Interviewer: The target is a response regulator receiver domain-containing protein from Nitrosospira sp. Nl5.

Target sequence: MDNDIPMLHILLAEDNPADVLLVREALNEAHIACNLHVMKDGEQVIQFIESLDADPAAPPLDMLLLDMHLPKRDGEEILNRLRSTEHYSQTPVIVMTASEAPRDYDDKKHITHYFRKPSSLSDYMQLGAIVREIAGNNCASSSRMGSAA

Starting minibinder sequence: PSYEEIGYRLLEALMRDKDFEGKFDEMKMIVEEVMEDAKKYGSKDLYEYAEEKLREIEEREKQ

Backbone model:
């Protein structure tokens, strides 16, 4: 079983510095090799996504970790822009939310996973396991009950 | 890992994080959140460790 994840490029859209540090620690705890791009308002996020999509020399974007409550541009606007890009329309998105959200994993909403920000530091580290699982499932389609590709 | 282990690791990461260099108010806010967690869970050791880091940040701020 291959548990090693290649170097990832992850965009973190979060304006709370404590949450930024917690995400970094969660990724480190899960041994995820990544370049973490941190943007603290929605306009920066959209500008970054647009610049990546327009630039053939830009790094890839493997995952978006998105706080829906950002200054300037909200998370719905960011999701719509990401999905309208030429190169990143399929990038996995983990929404990080303080509120209770439905846990239906609805890909029609362009959201791969909802992560409710927990009240305990130890529960926050579960984010790393979620990121590893999503990145490890880069193979297409049905792996749940059958053998992998 | 336990909440105490997470608190210690968070504080250790904070003190070495280049993205926080010179951002003393933001660093203090994080330390204070760990102190609040330590009080909530009754961890005197973590609380005292966080107080030590707060003093260290204040010393850096004076430089």
């Amino acid at each position: 079983m291959d548990n090693d994840i290649p170097m990832l490029h992850i965009l973190l859209a979060e304006d709370n510095p404590a949450d930024v540090l917690l995400v970094r620690e969660a990724l480190n705890e899960a041994h995820i090799a990544c370049n973490l791009h941190v943007m603290k308002d929605g306009e920066q996020v959209i500008q970054f996504i647009e610049s990546l999509d327009a630039d053939p020399a830009a790094p890839p974007l493997d995952m978006l970790l998105l706080d829906m409550h950002l200054p300037k541009r909200d998370g719905e606007e960011i999701l719509n822009r990401l999905r309208s890009t030429e190169h990143y329309s399929q990038t996995p998105v983990i929404v990080m939310t303080a509120s209770e959200a439905p846990r239906d994993y609805d890909d029609k909403k362009h959201i791969t996973h909802y992560f409710r920000k927990p009240s305990s530091l130890s529960d926050y580290m579960q984010l790393g396991a979620i990121v590893r699982e999503i990145a490890g499932n880069n193979c297409a389609s049905s792996s749940r009950m059958g053998s992998a590709a | 890992p336990s909440y105490e282990e997470i608190g210690y690791r968070l504080l250790e990461a904070l003190m070495r994080d280049k993205d926080f260099e010179g951002k003393f108010d933001e660093m203090k806010m994080i330390v204070e959140e760990v102190m609040e967690d330590a009080k909530k869970y009754g961890s005197k050791d973590l609380y005292e460790y966080a107080e030590e880091k707060l003093r260290e940040i204040e010393e850096r701020e004076k430089q």

Designer: All structures and binding effects here are computed rather than measured, so they may be mistaken.

Interviewer: What does E26Q do in the binder's second helix?

Designer: Predicted affinity is essentially unchanged. With or without the charge, the binder finds no reliable placement on the target, so the starting design remains the parent sequence.

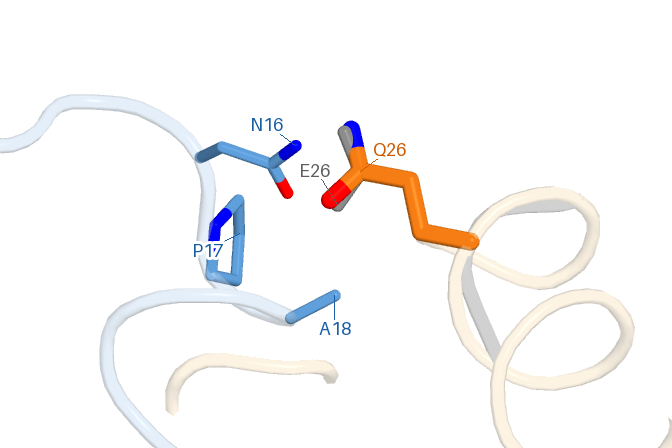
E26Q near target N16, P17 and A18, with the old binder overlaid on the new pose, the old side chain gray, the new one orange and target residues blue. Each close-up shows one of several predicted models, with close polar atoms joined by dashes; a bond that most other predictions lack is treated as absent in the text.

Interviewer: And Y41L, further along that helix?

Designer: The predicted effect is neutral. Trading the aromatic ring for leucine leaves the placement uncertain, and the parent sequence stays.

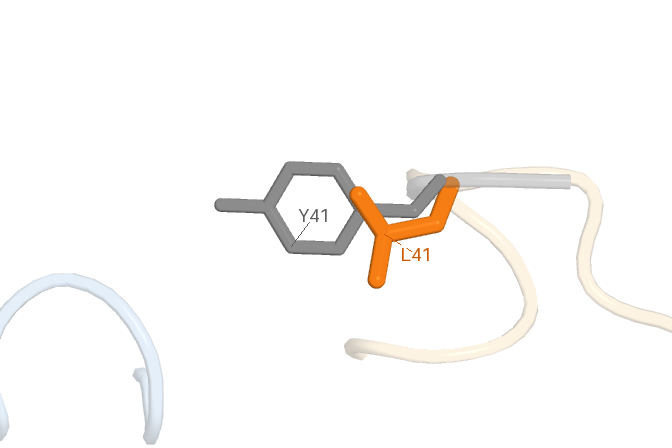
Y41L, with the old binder overlaid on the new pose and no target residue near enough to draw.

Interviewer: What about L14A in the first helix together with I30L in the second?

Designer: This design is predicted to bind far more tightly and becomes the parent sequence. A credible pose appears, with binder L30 against target A18 and L22, and binder A14 grazing target L21. Less bulk at 14 and different branching at 30 may let these nonpolar surfaces meet, but neither mutation can be credited alone.

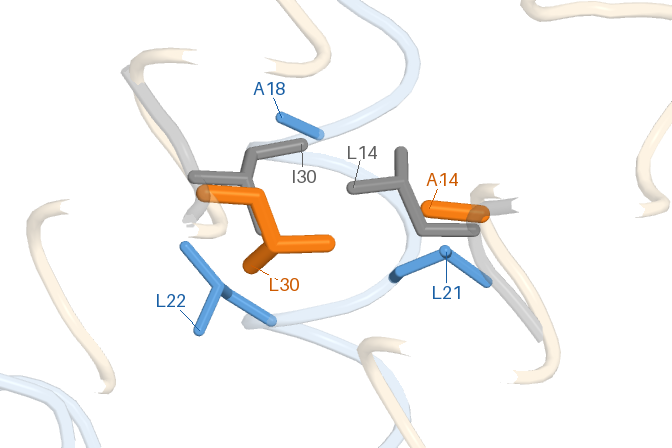
L14A and I30L with target A18, L21 and L22, the old binder overlaid on the new pose.

Interviewer: How does the loop mutation D17F fare?

Designer: It is predicted to be severely damaging, so D17 stays. The aspartate only brushes target L21, yet phenylalanine leaves no dependable pose. That faint contact doesn't explain it; perhaps the loop needs a small polar residue to hold its shape.

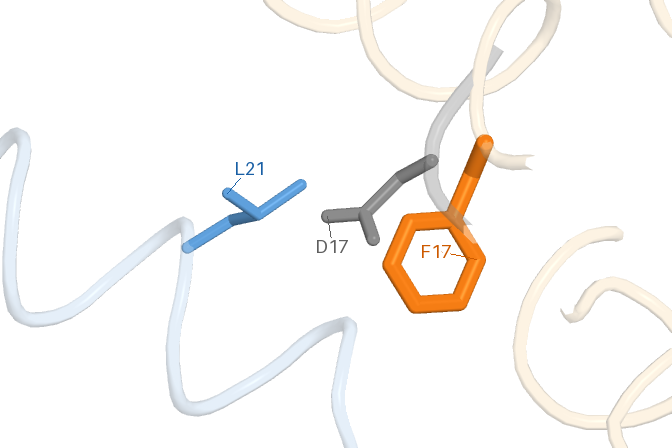
D17F beside target L21, with the variant overlaid on the earlier pose.

Interviewer: And K23I, also in the binder's loop?

Designer: Predicted affinity decreases sharply, and K23 is kept. Both side chains lie against target P17, but other contacts shift. Binder I6, R9 and L10 gain contacts with target M125, E29 and L22, respectively. Binder E26 and E33 leave target N16 and S119, and binder D37 loses its hydrogen bond to target S122. A branched hydrophobic residue here may unsettle the second helix.

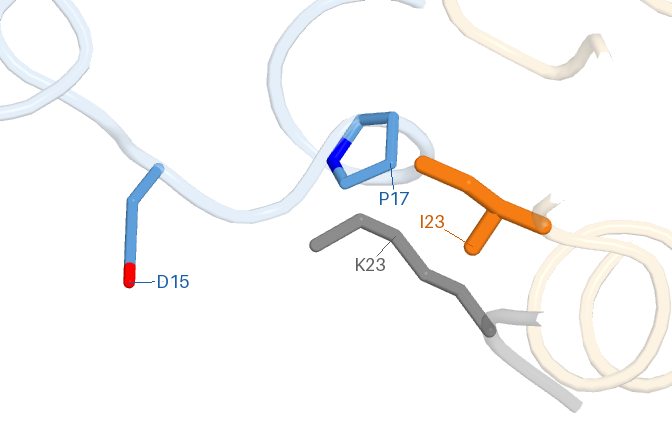
K23I with target D15 and P17.

Interviewer: What happens with L30M?

Designer: The modelled interface deteriorates greatly, so leucine stays. Its packing against target A18 and L22 gives way to an uncertain pose. Methionine is also hydrophobic, which suggests that leucine's shape matters.

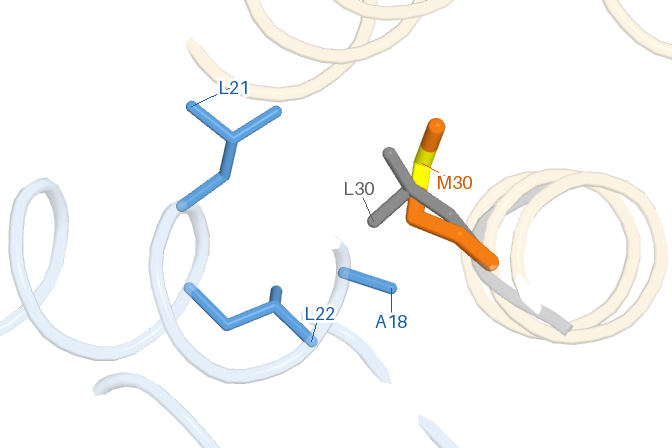
L30M with target A18, L21 and L22, the variant overlaid on the earlier pose.

Interviewer: What about F20L in the loop?

Designer: It is predicted to be tolerated, without displacing the parent sequence. Phenylalanine covers target P17, A18 and L21, whereas the smaller leucine misses L21. A new salt bridge from binder R9 to target E29 may offset that loss.

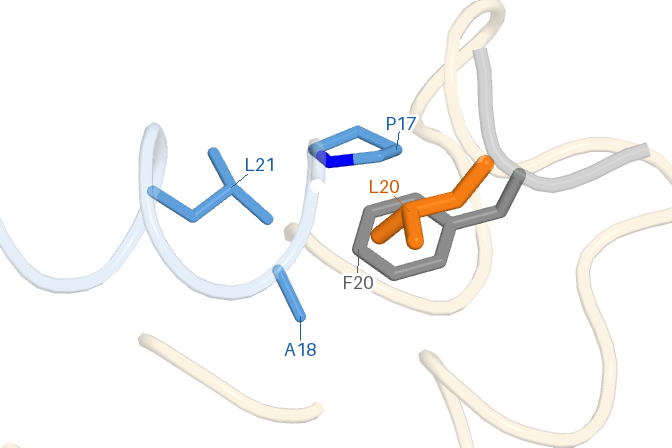
F20L with target P17, A18 and L21.

Interviewer: How about E33M, in the second helix?

Designer: Predicted affinity increases, making this the new parent sequence. Glutamate rests against target S119 and S120; methionine keeps those and reaches L22 and L121. An uncharged, flexible chain probably suits these leucines better than a carboxylate. Binder I6 also gains target M125, binder D37 gains target S120, and binder R9 pairs with target E29, while binder E26 leaves target N16.

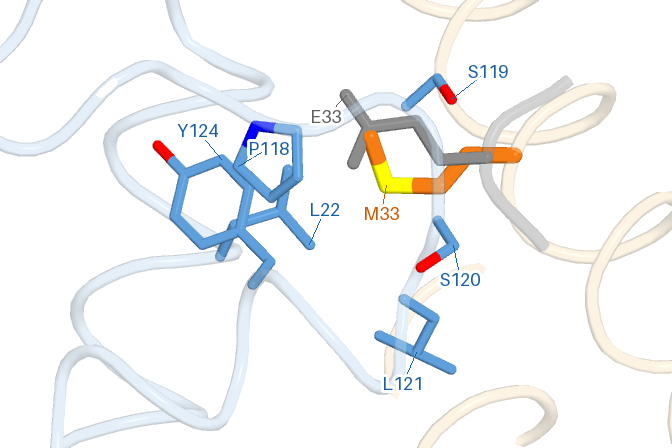
E33M with target L22, P118 to L121, and Y124.

Interviewer: What does reversing the charge with E26K do?

Designer: Predicted affinity barely moves, and E26 remains. Glutamate touches target P17, while lysine touches N16 instead. Neither forms a salt bridge with the target, which may be why the sign matters little.

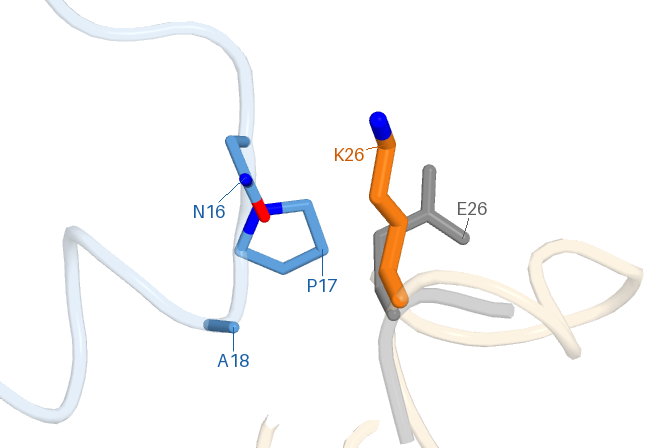
E26K with target N16, P17 and A18.

Interviewer: And L10E, in the first helix?

Designer: That design is predicted to bind more weakly and is set aside. Leucine nestles against target L21, L22, E25 and L121. Glutamate loses L22 and L121 and brings a negative charge near E25, so poorer packing and repulsion probably both contribute. Binder I6, M33 and D37 also lose contacts, and a new salt bridge from binder K40 to target D123 doesn't compensate.

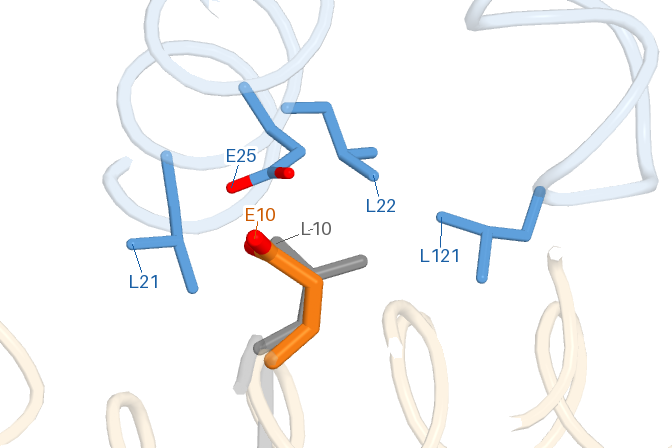
L10E with target L21, L22, E25 and L121.

Interviewer: What comes of M33Y?

Designer: The modelled interface is about as good, so methionine stays. Tyrosine keeps target L22, S119 and S120 and gives up L121, but adds P118 and Y124, hydrogen bonding to the P118 backbone. The site seems to accept different large, uncharged side chains.

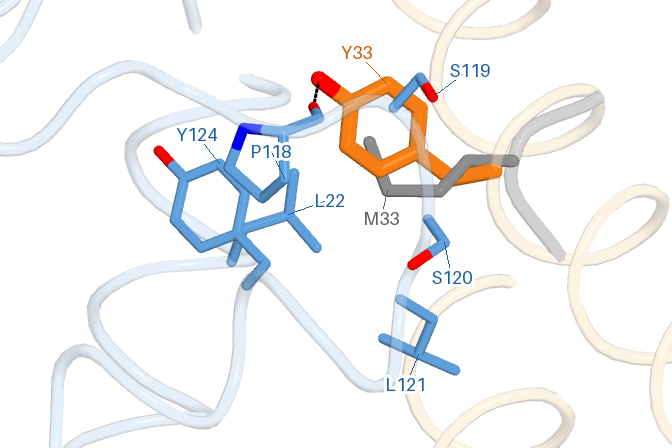
M33Y with target L22, P118 to L121, and Y124.

Interviewer: And D37G, a turn along the same helix?

Designer: It is predicted to be tolerated, leaving the parent sequence unchanged. Aspartate contacts target S120 and L121 and hydrogen bonds to S122 and the backbone of L121 and S122. Glycine holds no lasting contact, though binder Y3 gains target L121. Those bonds may barely repay the cost of pulling a carboxylate out of water.

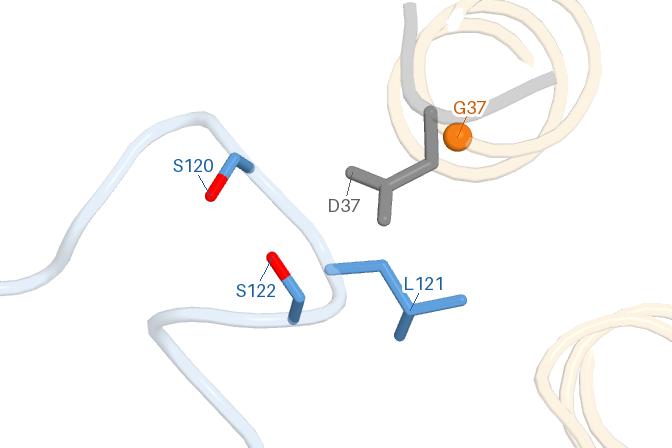
D37G with target S120, L121 and S122.

Interviewer: How does M33S compare?

Designer: The predicted effect is negative, so M33 is retained. Serine keeps target S120 and makes a backbone-to-backbone hydrogen bond with L121, but loses the packing on L22, S119 and L121. Binder E36 and D37 pick up contacts nearby, apparently too little to replace a large side chain.

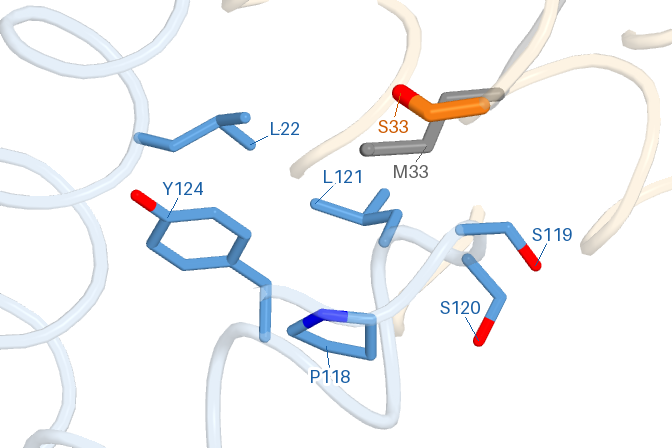
M33S with target L22, P118 to L121, and Y124.

Interviewer: What about D37Q?

Designer: It is predicted to be advantageous and enters the parent sequence. Glutamine drops aspartate's other contacts but still lies against target L121 and hydrogen bonds to the S122 backbone. Binder Y3 reaches target L121, as it does with glycine, so that alone is an unlikely explanation. Keeping a hydrogen bond without burying a charge may be the benefit.

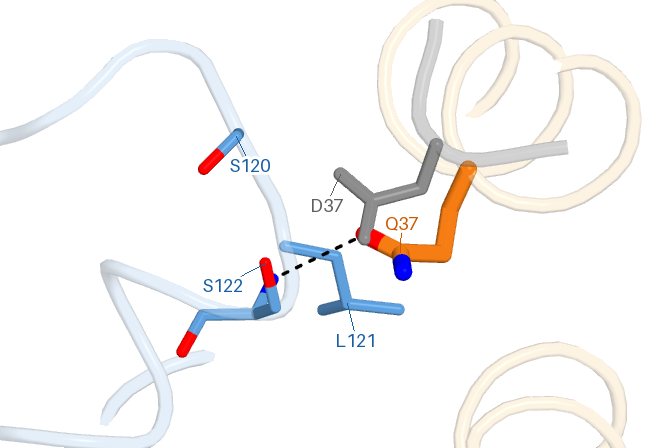
D37Q with target S120, L121 and S122.

Interviewer: And K23H, back in the loop?

Designer: Predicted affinity holds steady, and lysine stays. Histidine rests on target P17 just as lysine does. Since isoleucine does too, polarity or shape probably matters more than the contact itself.

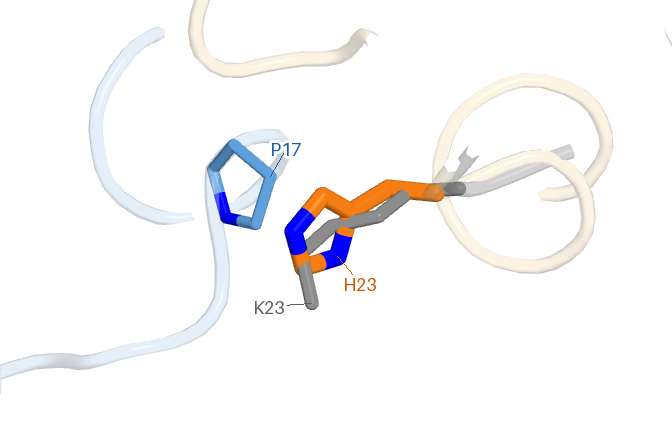
K23H with target P17.

Interviewer: What does E26I do?

Designer: It is predicted to bind far more weakly and is not kept. Glutamate now only skims target N16 and A18, yet with isoleucine the pose becomes unreliable. Given that lysine is tolerated, this helical position may prefer a flexible polar chain to a branched hydrophobic one.

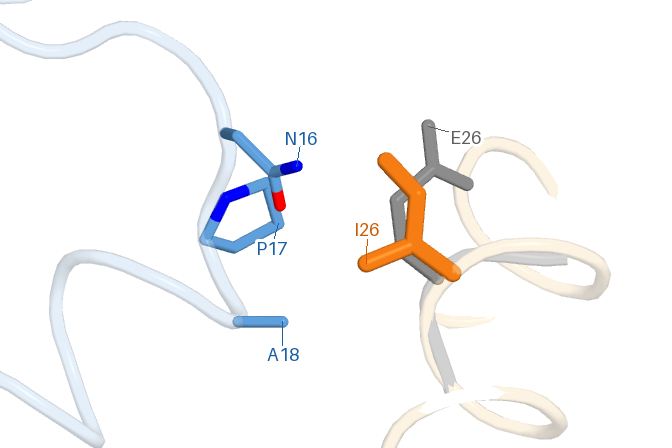
E26I with target N16, P17 and A18, the variant overlaid on the earlier pose.

Interviewer: Which design comes out best overall?

Designer: The one carrying L14A, I30L, E33M and D37Q. It has a confident modelled interface and is predicted to bind far more tightly than the start.

Final sequence: PSYEEIGYRLLEAAMRDKDFEGKFDEMKMLVEMVMEQAKKYGSKDLYEYAEEKLREIEEREKQ

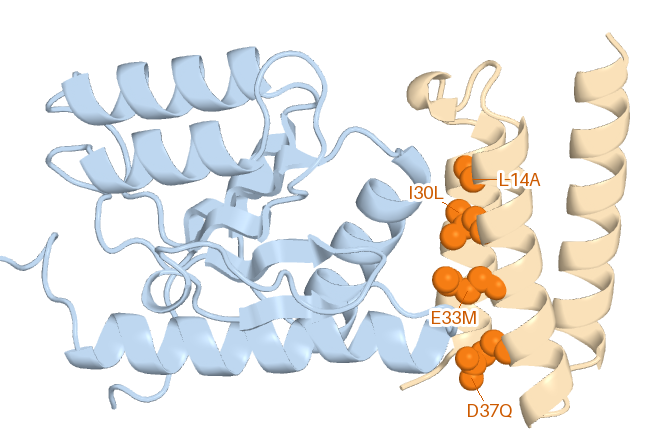
The final complex, target pale blue and binder pale orange, with side chains that differ from the start as orange spheres.

Interviewer: So what does this target want from a binder?

Designer: The predictions favor nonpolar cover for target L21, L22 and L121. On the binder, that means leucine at 10, leucine at 30 (gained together with alanine at 14), and a large uncharged residue such as methionine or tyrosine at 33. Phenylalanine or leucine at binder 20 covers target P17 and A18, and glutamine at binder 37 suits the target's S122 backbone.

Binder Y3 and I6 extend the packing to target M125, and binder R9 and D19 form salt bridges with target E25 and K40, though none of these binder positions is tested by mutation.

The predictions favor keeping binder 17, 23 and 26 polar. They argue against phenylalanine at 17, isoleucine at 23 or 26, a negative charge at 10, methionine at 30, and serine or glutamate at 33.